The binder covered a surface of the chemotaxis protein CheW, from Pseudomonadota, made of several strands, a short stretch of helix and the neighbouring loops, where nonpolar side chains lay among acidic and basic ones. All structures and binding effects described here were computed, and none was measured.

Target sequence: MAGLAAVSKLAGETVGQEFLIFTLGNEEYGIDILKVQEIRGYDQVTRIANTPAFIKGVTNLRGVIVPIIDLRVKFSQQSVSYDENTVVIVLNFGQRVVGIVVDGVSDVLSLTADQIRPAPEFAVTLATEYLTGLGSLGERMLILVDIEKLLSSEEMSLVDSVAKSV

The starting design, a 72-residue minibinder: EYERIAREIEAAHRRGDADGMERLFIEMIRLAHREGLLPRFFPPPYVLRFVENDPRARAVMIRGYVRMMREQ

Folding the sequences together gives this model.
């Protein structure tokens, strides 16, 4: 009882930030749940020529053409398969809707500021620019990402052009 | 029956009843699970129209879905 109230107070205020937790390999990642439009099972996509491997193609989502990006490929995972646990997280960035393919969705968690540690300070690595922090909840370590930063402006422009090429 | 639950979700949304929306959405998910429709179309299109411009309401529905799947 008192522990829950204390956690709220440690966040400095009333509500922690909510994250959708998904898995890639043996790691758990968190994204701001407010960016999530829906979660779907993986379906076949229409491939588009001359795109990087992580751009799988497009799918028709109720009449809207949505580009599909495979985060497992972008993060250079060794084995990429599609099974009943594979899901597409559909993200809404306001003027842009994209789907990301992940190994599965595992949780929705609320984290307070004291449960989030800054990403390591390595001046030379661009891989950390999309990391907003490391979340800690019990024995779980969560890799918190700003999903909008996962793609460079050039990659995002390519994603937009793929949606038009269908 | 889906339409009845959808109308109740819309009413809960209009009055700002996030807990009511979550409970009603879980009821809809359980119905869809019994009919073999999960997980392909979540949230259903006719529910999405009530919340299409409300990210907080969408988050409530996403949380309900994930919570139900974890309990399976």
């Amino acid at each position: 009882m008192a522990g829950l109230a204390a956690v709220s107070k440690l966040a400095g205020e009333t509500v922690g930030q909510e994250f959708l937790i998904f898995t890639l390999g043996n790691e758990e990642y968190g994204i701001d749940i407010l960016k999530v439009q829906e979660i779907r099972g993986y379906d076949q996509v229409t491939r588009i020529a001359n795109t990087p491997a992580f751009i799988k193609g497009v799918t028709n989502l109720r009449g809207v053409i949505v580009p599909i990006i495979d985060l497992r490929v972008k993060f250079s995972q060794q084995s990429v398969s599609y099974d009943e646990n594979t899901v597409v997280i559909v993200l809404n960035f306001g003027q842009r809707v994209v789907g990301i393919v992940v190994d599965g969705v595992s949780d929705v968690l609320s984290l307070t500021a004291d449960q989030i540690r800054p990403a390591p300070e390595f001046a030379v690595t661009l891989a950390t620019e999309y990391l907003t922090g490391l979340g800690s909840l019990g024995e779980r370590m969560l890799i918190l990402v700003d999903i909008e930063k996962l793609l460079s402006s050039e990659e995002m422009s390519l994603v937009d052009s793929v949606a038009k090429s269908v | 029956e889906y339409e009845r639950i959808a109308r109740e979700i819309e009413a809960a949304h209009r009055r700002g009843d996030a807990d009511g929306m979550e409970r009603l959405f879980i009821e809809m998910i359980r119905l869809a699970h019994r009919e073999g429709l999960l997980p392909r179309f979540f949230p259903p299109p006719y529910v999405l129209r009530f919340v299409e411009n409300d990210p907080r309401a969408r988050a409530v529905m996403i949380r309900g879905y994930v919570r139900m799947m974890r309990e399976q």

Each mutant was made from, and compared with, the incumbent, meaning the best design up to that point. The starting design was the first incumbent.

The first mutation, p.Arg70Ser, shortened a residue in binder helix 4 that had rested against target Asp107 and formed a salt bridge with it. The complex was predicted to stay about as stable as before. The serine made no lasting contact, which suggested that this ion pair, near the end of the helix, added little.

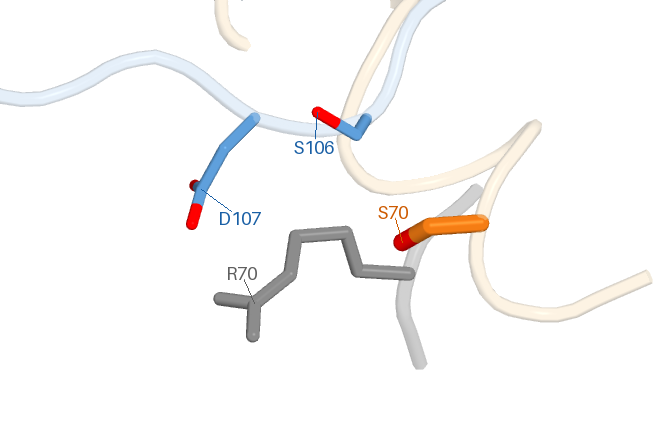
The p.Arg70Ser site, with the old side chain in gray, the new one in orange, and target Ser106 and Asp107 in blue. The close-ups each come from a single predicted structure, whose polar contacts are dashed; some don't hold up in repeat predictions, and the text doesn't count them.

In p.Phe42Trp+p.Arg58Glu, the binder's loop phenylalanine had grazed target Glu38 and Ile39, and its helix 4 arginine had lain against target Gln37. This variant was predicted to bind less strongly. No reliable bound arrangement emerged. The larger ring may have crowded the loop, or the new acid may have been repelled by target Glu38, but the effects could not be separated.

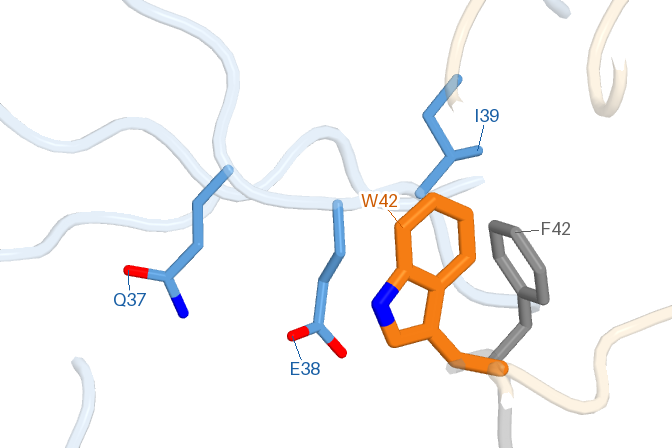
The p.Phe42Trp site with target Gln37, Glu38 and Ile39.

The mutation p.Val66Glu replaced a helix 4 valine that had nestled against target Val105, Asp107 and Val108. Due to this change, the modelled interaction was severely undermined. The binder could no longer be placed with confidence. Burying a carboxylate among valines, and beside an aspartate, was probably too costly.

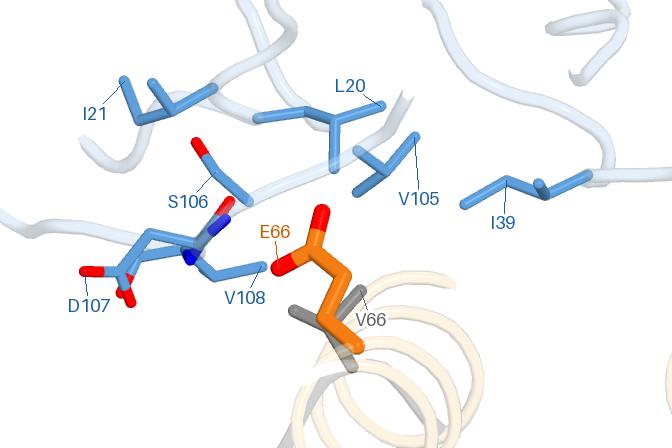
The p.Val66Glu mutant overlaid on the earlier pose, with target Leu20, Ile39, Val105, Asp107 and Val108.

With p.Val66Arg, the same valine on the same patch gave way to a positive charge. Owing to the mutation, the predicted complex weakened greatly. Again no dependable pose was found, although arginine could in principle have paired with target Asp107. Since both charges fared badly, the site appeared to require a compact, nonpolar side chain.

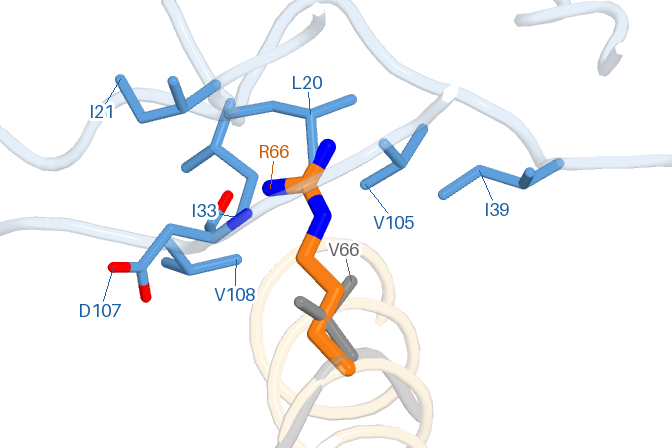
The p.Val66Arg mutant overlaid on the earlier pose, with target Ile33, Ile39, Val105, Asp107 and Val108.

Next, p.Pro55Ser changed a proline early in helix 4 that had leaned on target Leu34. The variant was expected to bind about as strongly as the incumbent. Serine kept that contact, so the proline ring itself seemed unnecessary.

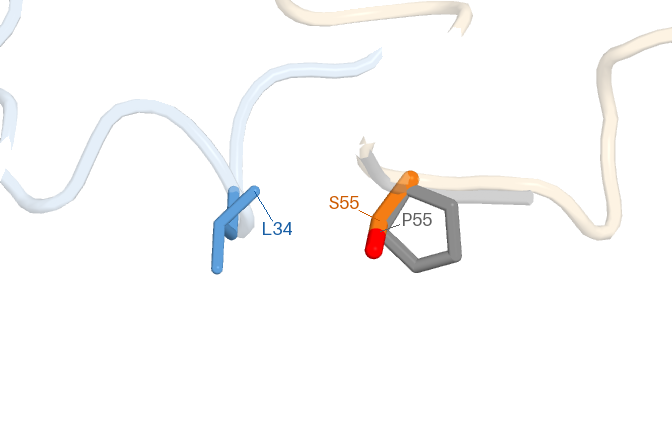
The p.Pro55Ser site beside target Leu34.

In binder helix 3, p.Pro45Ala replaced a proline that had sat against target Arg62. The computed interaction was essentially undisturbed. Alanine met the same arginine, and its methyl group apparently served as well as the ring.

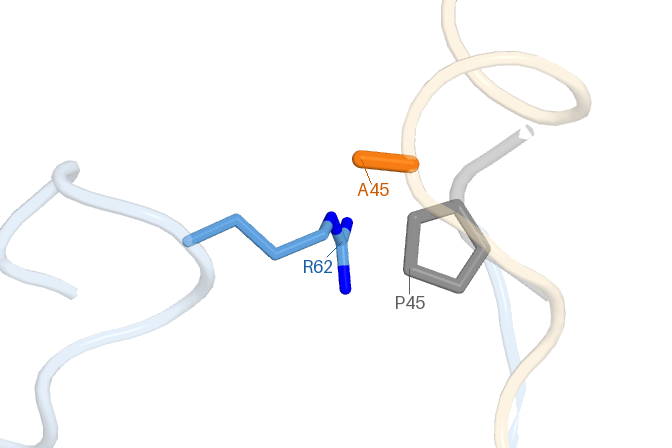
The p.Pro45Ala site beside target Arg62.

The mutation p.Arg40Leu removed a binder loop arginine that had only brushed target Arg40, Gly41, Tyr42 and Asp43. The predicted complex held together much as before. Leucine retained just a faint contact with target Arg40, suggesting that this side chain contributed little in the starting pose.

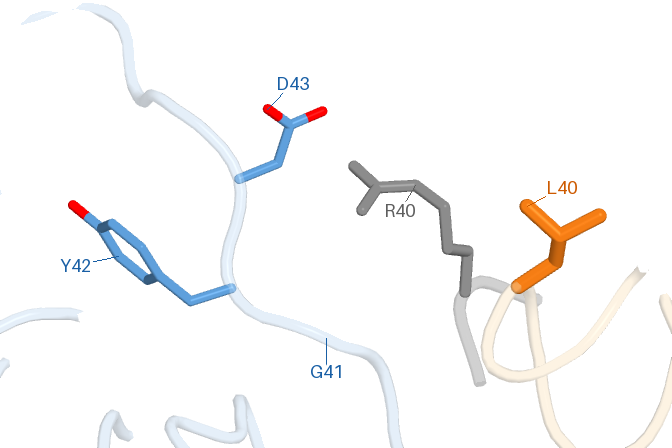
The binder's p.Arg40Leu site with target Gly41, Tyr42 and Asp43.

The mutant p.Arg40Lys+p.Phe41Tyr changed that same binder arginine along with the next residue, a phenylalanine that had skimmed target Arg40. It was predicted to bind about as strongly. The lysine lightly touched target Arg40, while the tyrosine had no persistent partner. Conservative exchanges at such marginal contacts probably altered little.

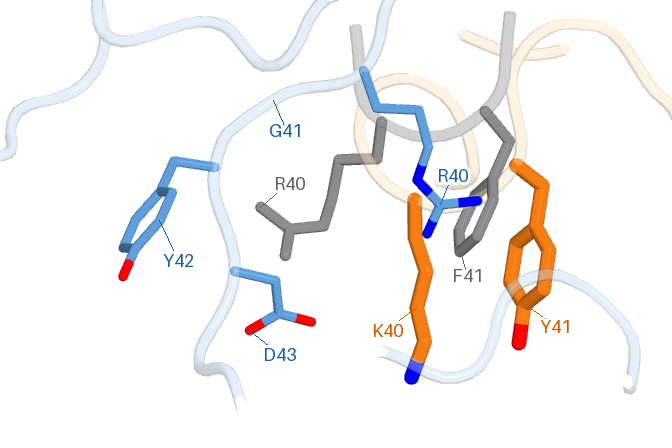
The binder's p.Arg40Lys+p.Phe41Tyr sites with target Arg40, Gly41, Tyr42 and Asp43.

In p.Pro39Gly+p.Ala59Ile, the loop proline had made glancing contact with target Ile39, Arg40 and Gly41, and the helix 4 alanine had rested on target Ile33. Due to this pair, the modelled interaction was reinforced, and the mutant became the incumbent. The binder shifted on the target, with its Ile59 still against target Ile33. Binder Gly39 made a backbone hydrogen bond to target Arg40, while the binder's Leu38 backbone and Tyr65 each hydrogen-bonded to the backbone of target Gly41. Binder Met69 also met target Asn85, whereas binder Ile62 and Arg70 stopped packing against target Glu38 and Asp107, respectively. Glycine may have freed the loop to lie along the target strand, and isoleucine may have covered more nonpolar surface, but neither mutation was tested alone.

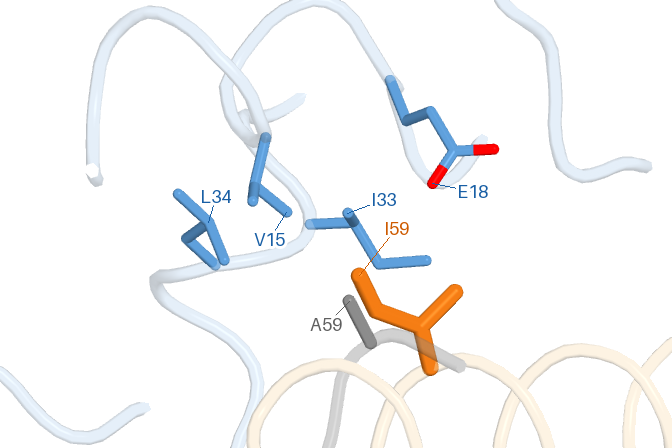
The p.Ala59Ile site with target Val15, Glu18, Ile33 and Leu34.

On that background, p.Asp19Glu lengthened a helix 2 residue with no stable target contact. The complex was computed to remain about as stable. Glutamate likewise stayed clear of the target, and keeping the same charge at a remote site presumably changed little.

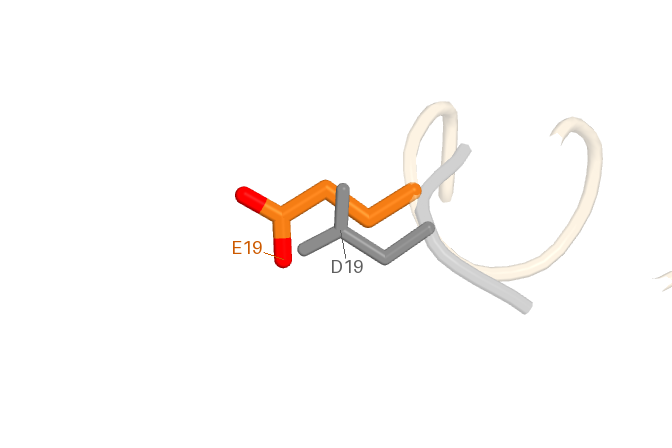
The p.Asp19Glu site, with no target residue near enough to draw.

The mutant p.Met61Gln+p.Met69Glu made two helix 4 positions polar. Binder Met61 had grazed target Gln37 and Glu38, and binder Met69 had lain against target Asn85 and Val105. The variant was predicted to bind far less strongly. The glutamine brushed only target Glu38, and the glutamate kept only target Val105, which binder Tyr65 now also touched. An acid against a valine and near target Glu84 was a plausible liability, though the glutamine could have shared the blame.

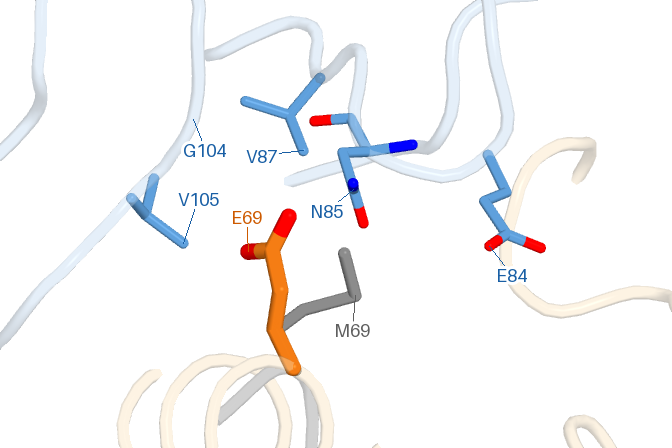
The p.Met69Glu site with target Glu84, Asn85, Val87 and Val105.

With p.Leu38Gly, the side chain was removed from the binder loop residue whose backbone had paired with that of target Gly41. Due to this mutation, the predicted interaction was undermined. That hydrogen bond disappeared, as did the one from binder Gly39 to target Arg40. Consecutive glycines probably left the loop too flexible, an example of how backbone contacts can depend on a side chain.

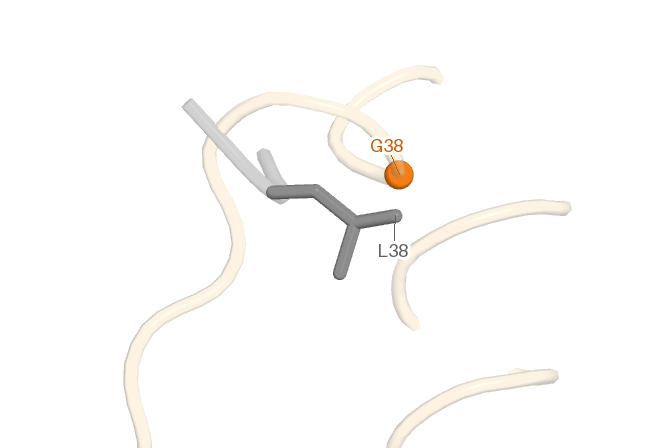
The p.Leu38Gly site, with the old binder overlaid on the new pose and no target residue near enough to draw.

In helix 2, p.Ile29Tyr replaced an isoleucine that had made no lasting contact with the target. Owing to this mutation, the modelled complex strengthened, and the mutant became the incumbent. The tyrosine did not engage the target either. Elsewhere, binder Phe42 settled against target Arg62, and binder Met69 drew away from target Asn85 and Val105. An adjustment within the binder was possible, but the contacts did not clearly explain the gain.

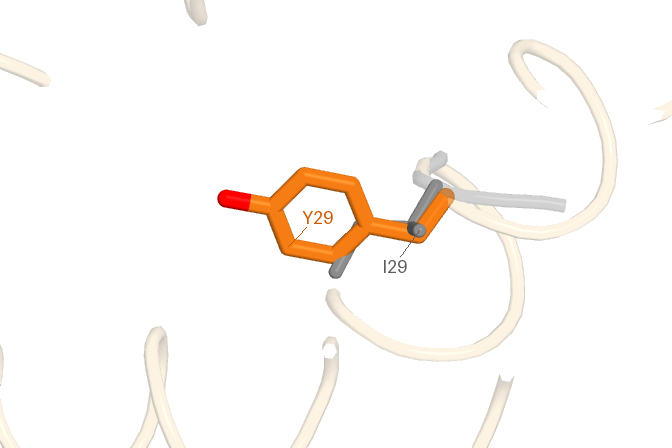
The p.Ile29Tyr site, with no target residue within drawing range.

The mutant p.Leu38Phe+p.Met61Tyr put aromatic rings in place of the leucine bonded to target Gly41 and the methionine that by then rested on target Glu38. It was expected to bind far less strongly. Tyrosine kept the contact with target Glu38, and binder Ile59 reached target Leu34, but neither binder Phe38 nor Tyr65 bonded to target Gly41. Binder Tyr65 also left target Arg40, and binder Phe42 left target Arg62. Bulk at either mutated position may have pried the loop off the strand.

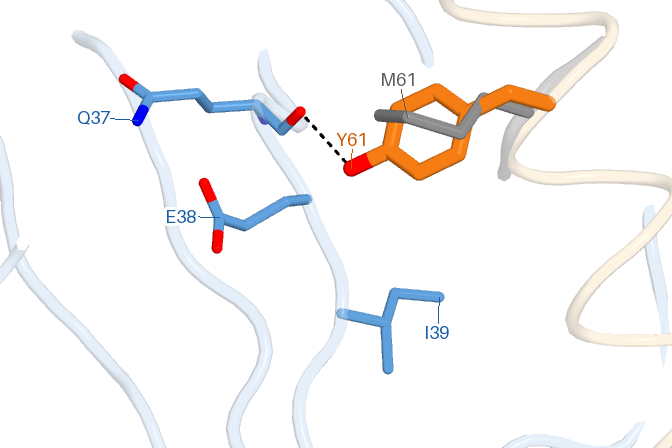
The p.Met61Tyr site with target Gln37, Glu38 and Ile39.

The mutation p.Arg56Trp changed a helix 4 arginine that had no regular partner on the target. The computed interaction was largely undisturbed. Tryptophan reached target Gly3, but a contact so near the chain's possibly mobile end seemed to be worth little.

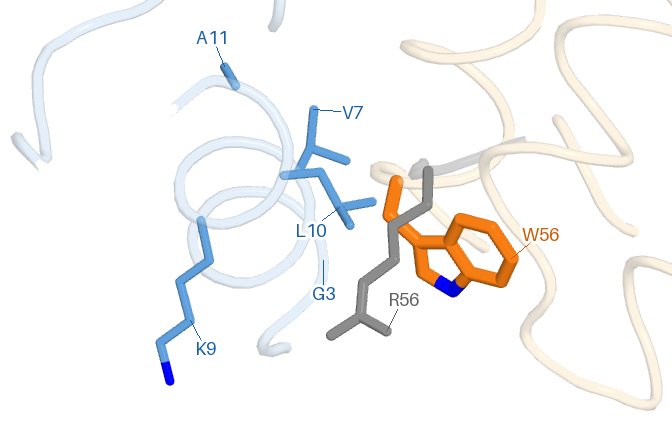
The p.Arg56Trp site with target Gly3, Val7, Lys9, Leu10 and Ala11.

At the same unengaged arginine, p.Arg56Lys preserved the positive charge. The predicted complex stayed about as firm as before. Lysine also made no sustained contact, consistent with an exposed position that accepted either basic residue.

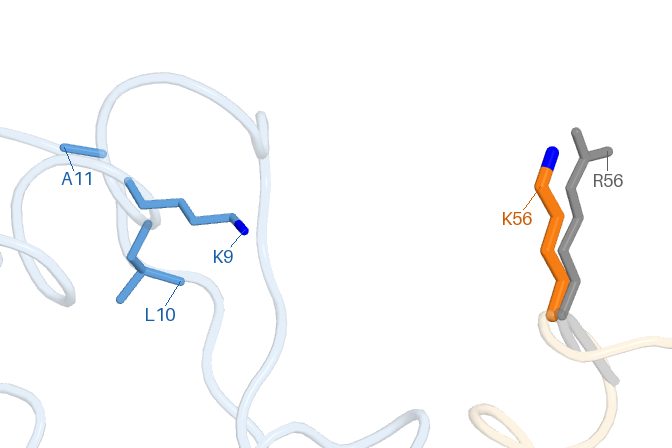
The p.Arg56Lys site with target Lys9, Leu10 and Ala11.

With p.Met69Phe, a ring replaced the helix 4 methionine that now only skimmed target Glu84 and Asn85. The variant was predicted to bind less strongly. Phenylalanine touched the same residues just as lightly, and binder His33 gained a hydrogen bond to target Glu84. These contacts did not account for the loss, although a rigid ring may have suited this polar loop poorly.

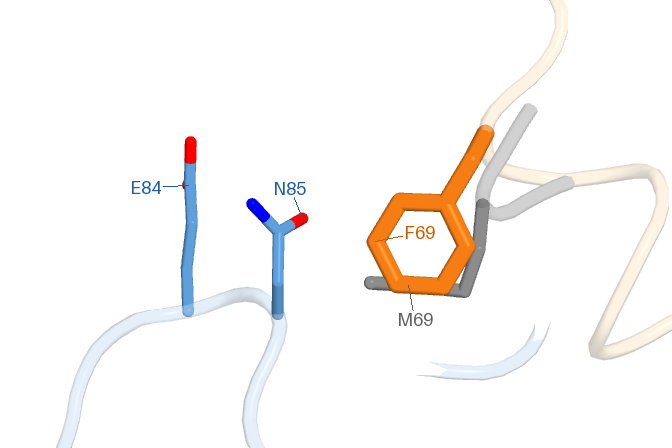
The p.Met69Phe site with target Glu84 and Asn85.

The mutation p.Arg56Val returned to the helix 4 arginine that lacked a target partner. Due to this change, the modelled interaction was severely undermined. Valine lay against target Leu4, a contact that offered no obvious explanation. Because tryptophan and lysine had been tolerated, neither lost charge nor hydrophobicity alone fitted, and the β-branched valine may instead have unsettled the helix.

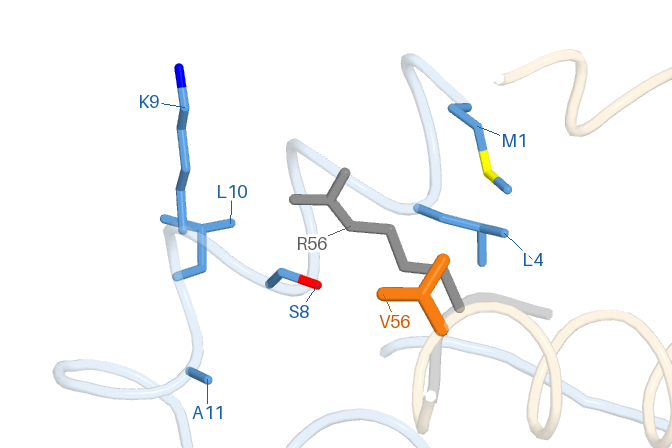
The p.Arg56Val site with target Met1, Leu4, Ser8, Lys9, Leu10 and Ala11.

In the binder loop, p.Phe42Asp replaced the phenylalanine resting on target Arg62. Owing to this mutation, the predicted complex strengthened, and the mutant became the incumbent. Aspartate still lay against target Arg62 and formed salt bridges with it and with target Arg40, to which binder Phe41 gained a backbone hydrogen bond. Pairing with the arginines probably outweighed repulsion from nearby target Glu38.

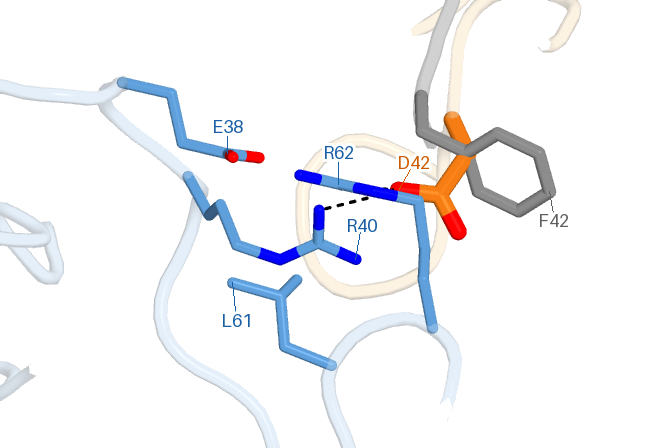
The p.Phe42Asp site with target Glu38, Arg40, Leu61 and Arg62.

This incumbent, carrying p.Ile29Tyr+p.Pro39Gly+p.Phe42Asp+p.Ala59Ile, was the best of the series and was predicted to bind far better than the starting design.

Its sequence: EYERIAREIEAAHRRGDADGMERLFIEMYRLAHREGLLGRFDPPPYVLRFVENDPRARIVMIRGYVRMMREQ

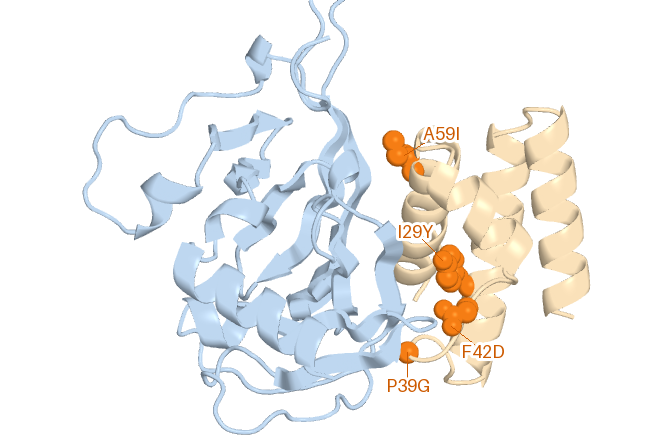
The whole final complex, with the target in pale blue, the binder in pale orange, and side chains that differ from the start as orange spheres.

Overall, the predictions favored a nonpolar face on binder helix 4: Ile59 and Ile62 over target Ile33, Tyr65 against target Ile39 and Val87, and a compact Val66 against target Val105 and Val108. Binder Arg63 and Arg70 paired with target Glu18 and Asp107, although Arg70 was dispensable in the starting design. The roles of binder Ile62, Arg63 and Tyr65 rested on modelled contacts alone, since none was mutated.

They also favored a binder loop hydrogen-bonded along target Arg40 and Gly41, with leucine at 38, glycine at 39 (tested only with Ile59), and aspartate at 42 to meet target Arg40 and Arg62. Tyrosine at binder position 29 helped without a direct contact, and positions 19, 40, 41, 45 and 55 tolerated the changes tried. In the binder, the predictions disfavored either charge at 66, valine at 56, glycine at 38 and phenylalanine at 69. As pairs, they also disfavored polar replacements at 61 and 69, aromatic rings at 38 and 61, and tryptophan at 42 with glutamate at 58.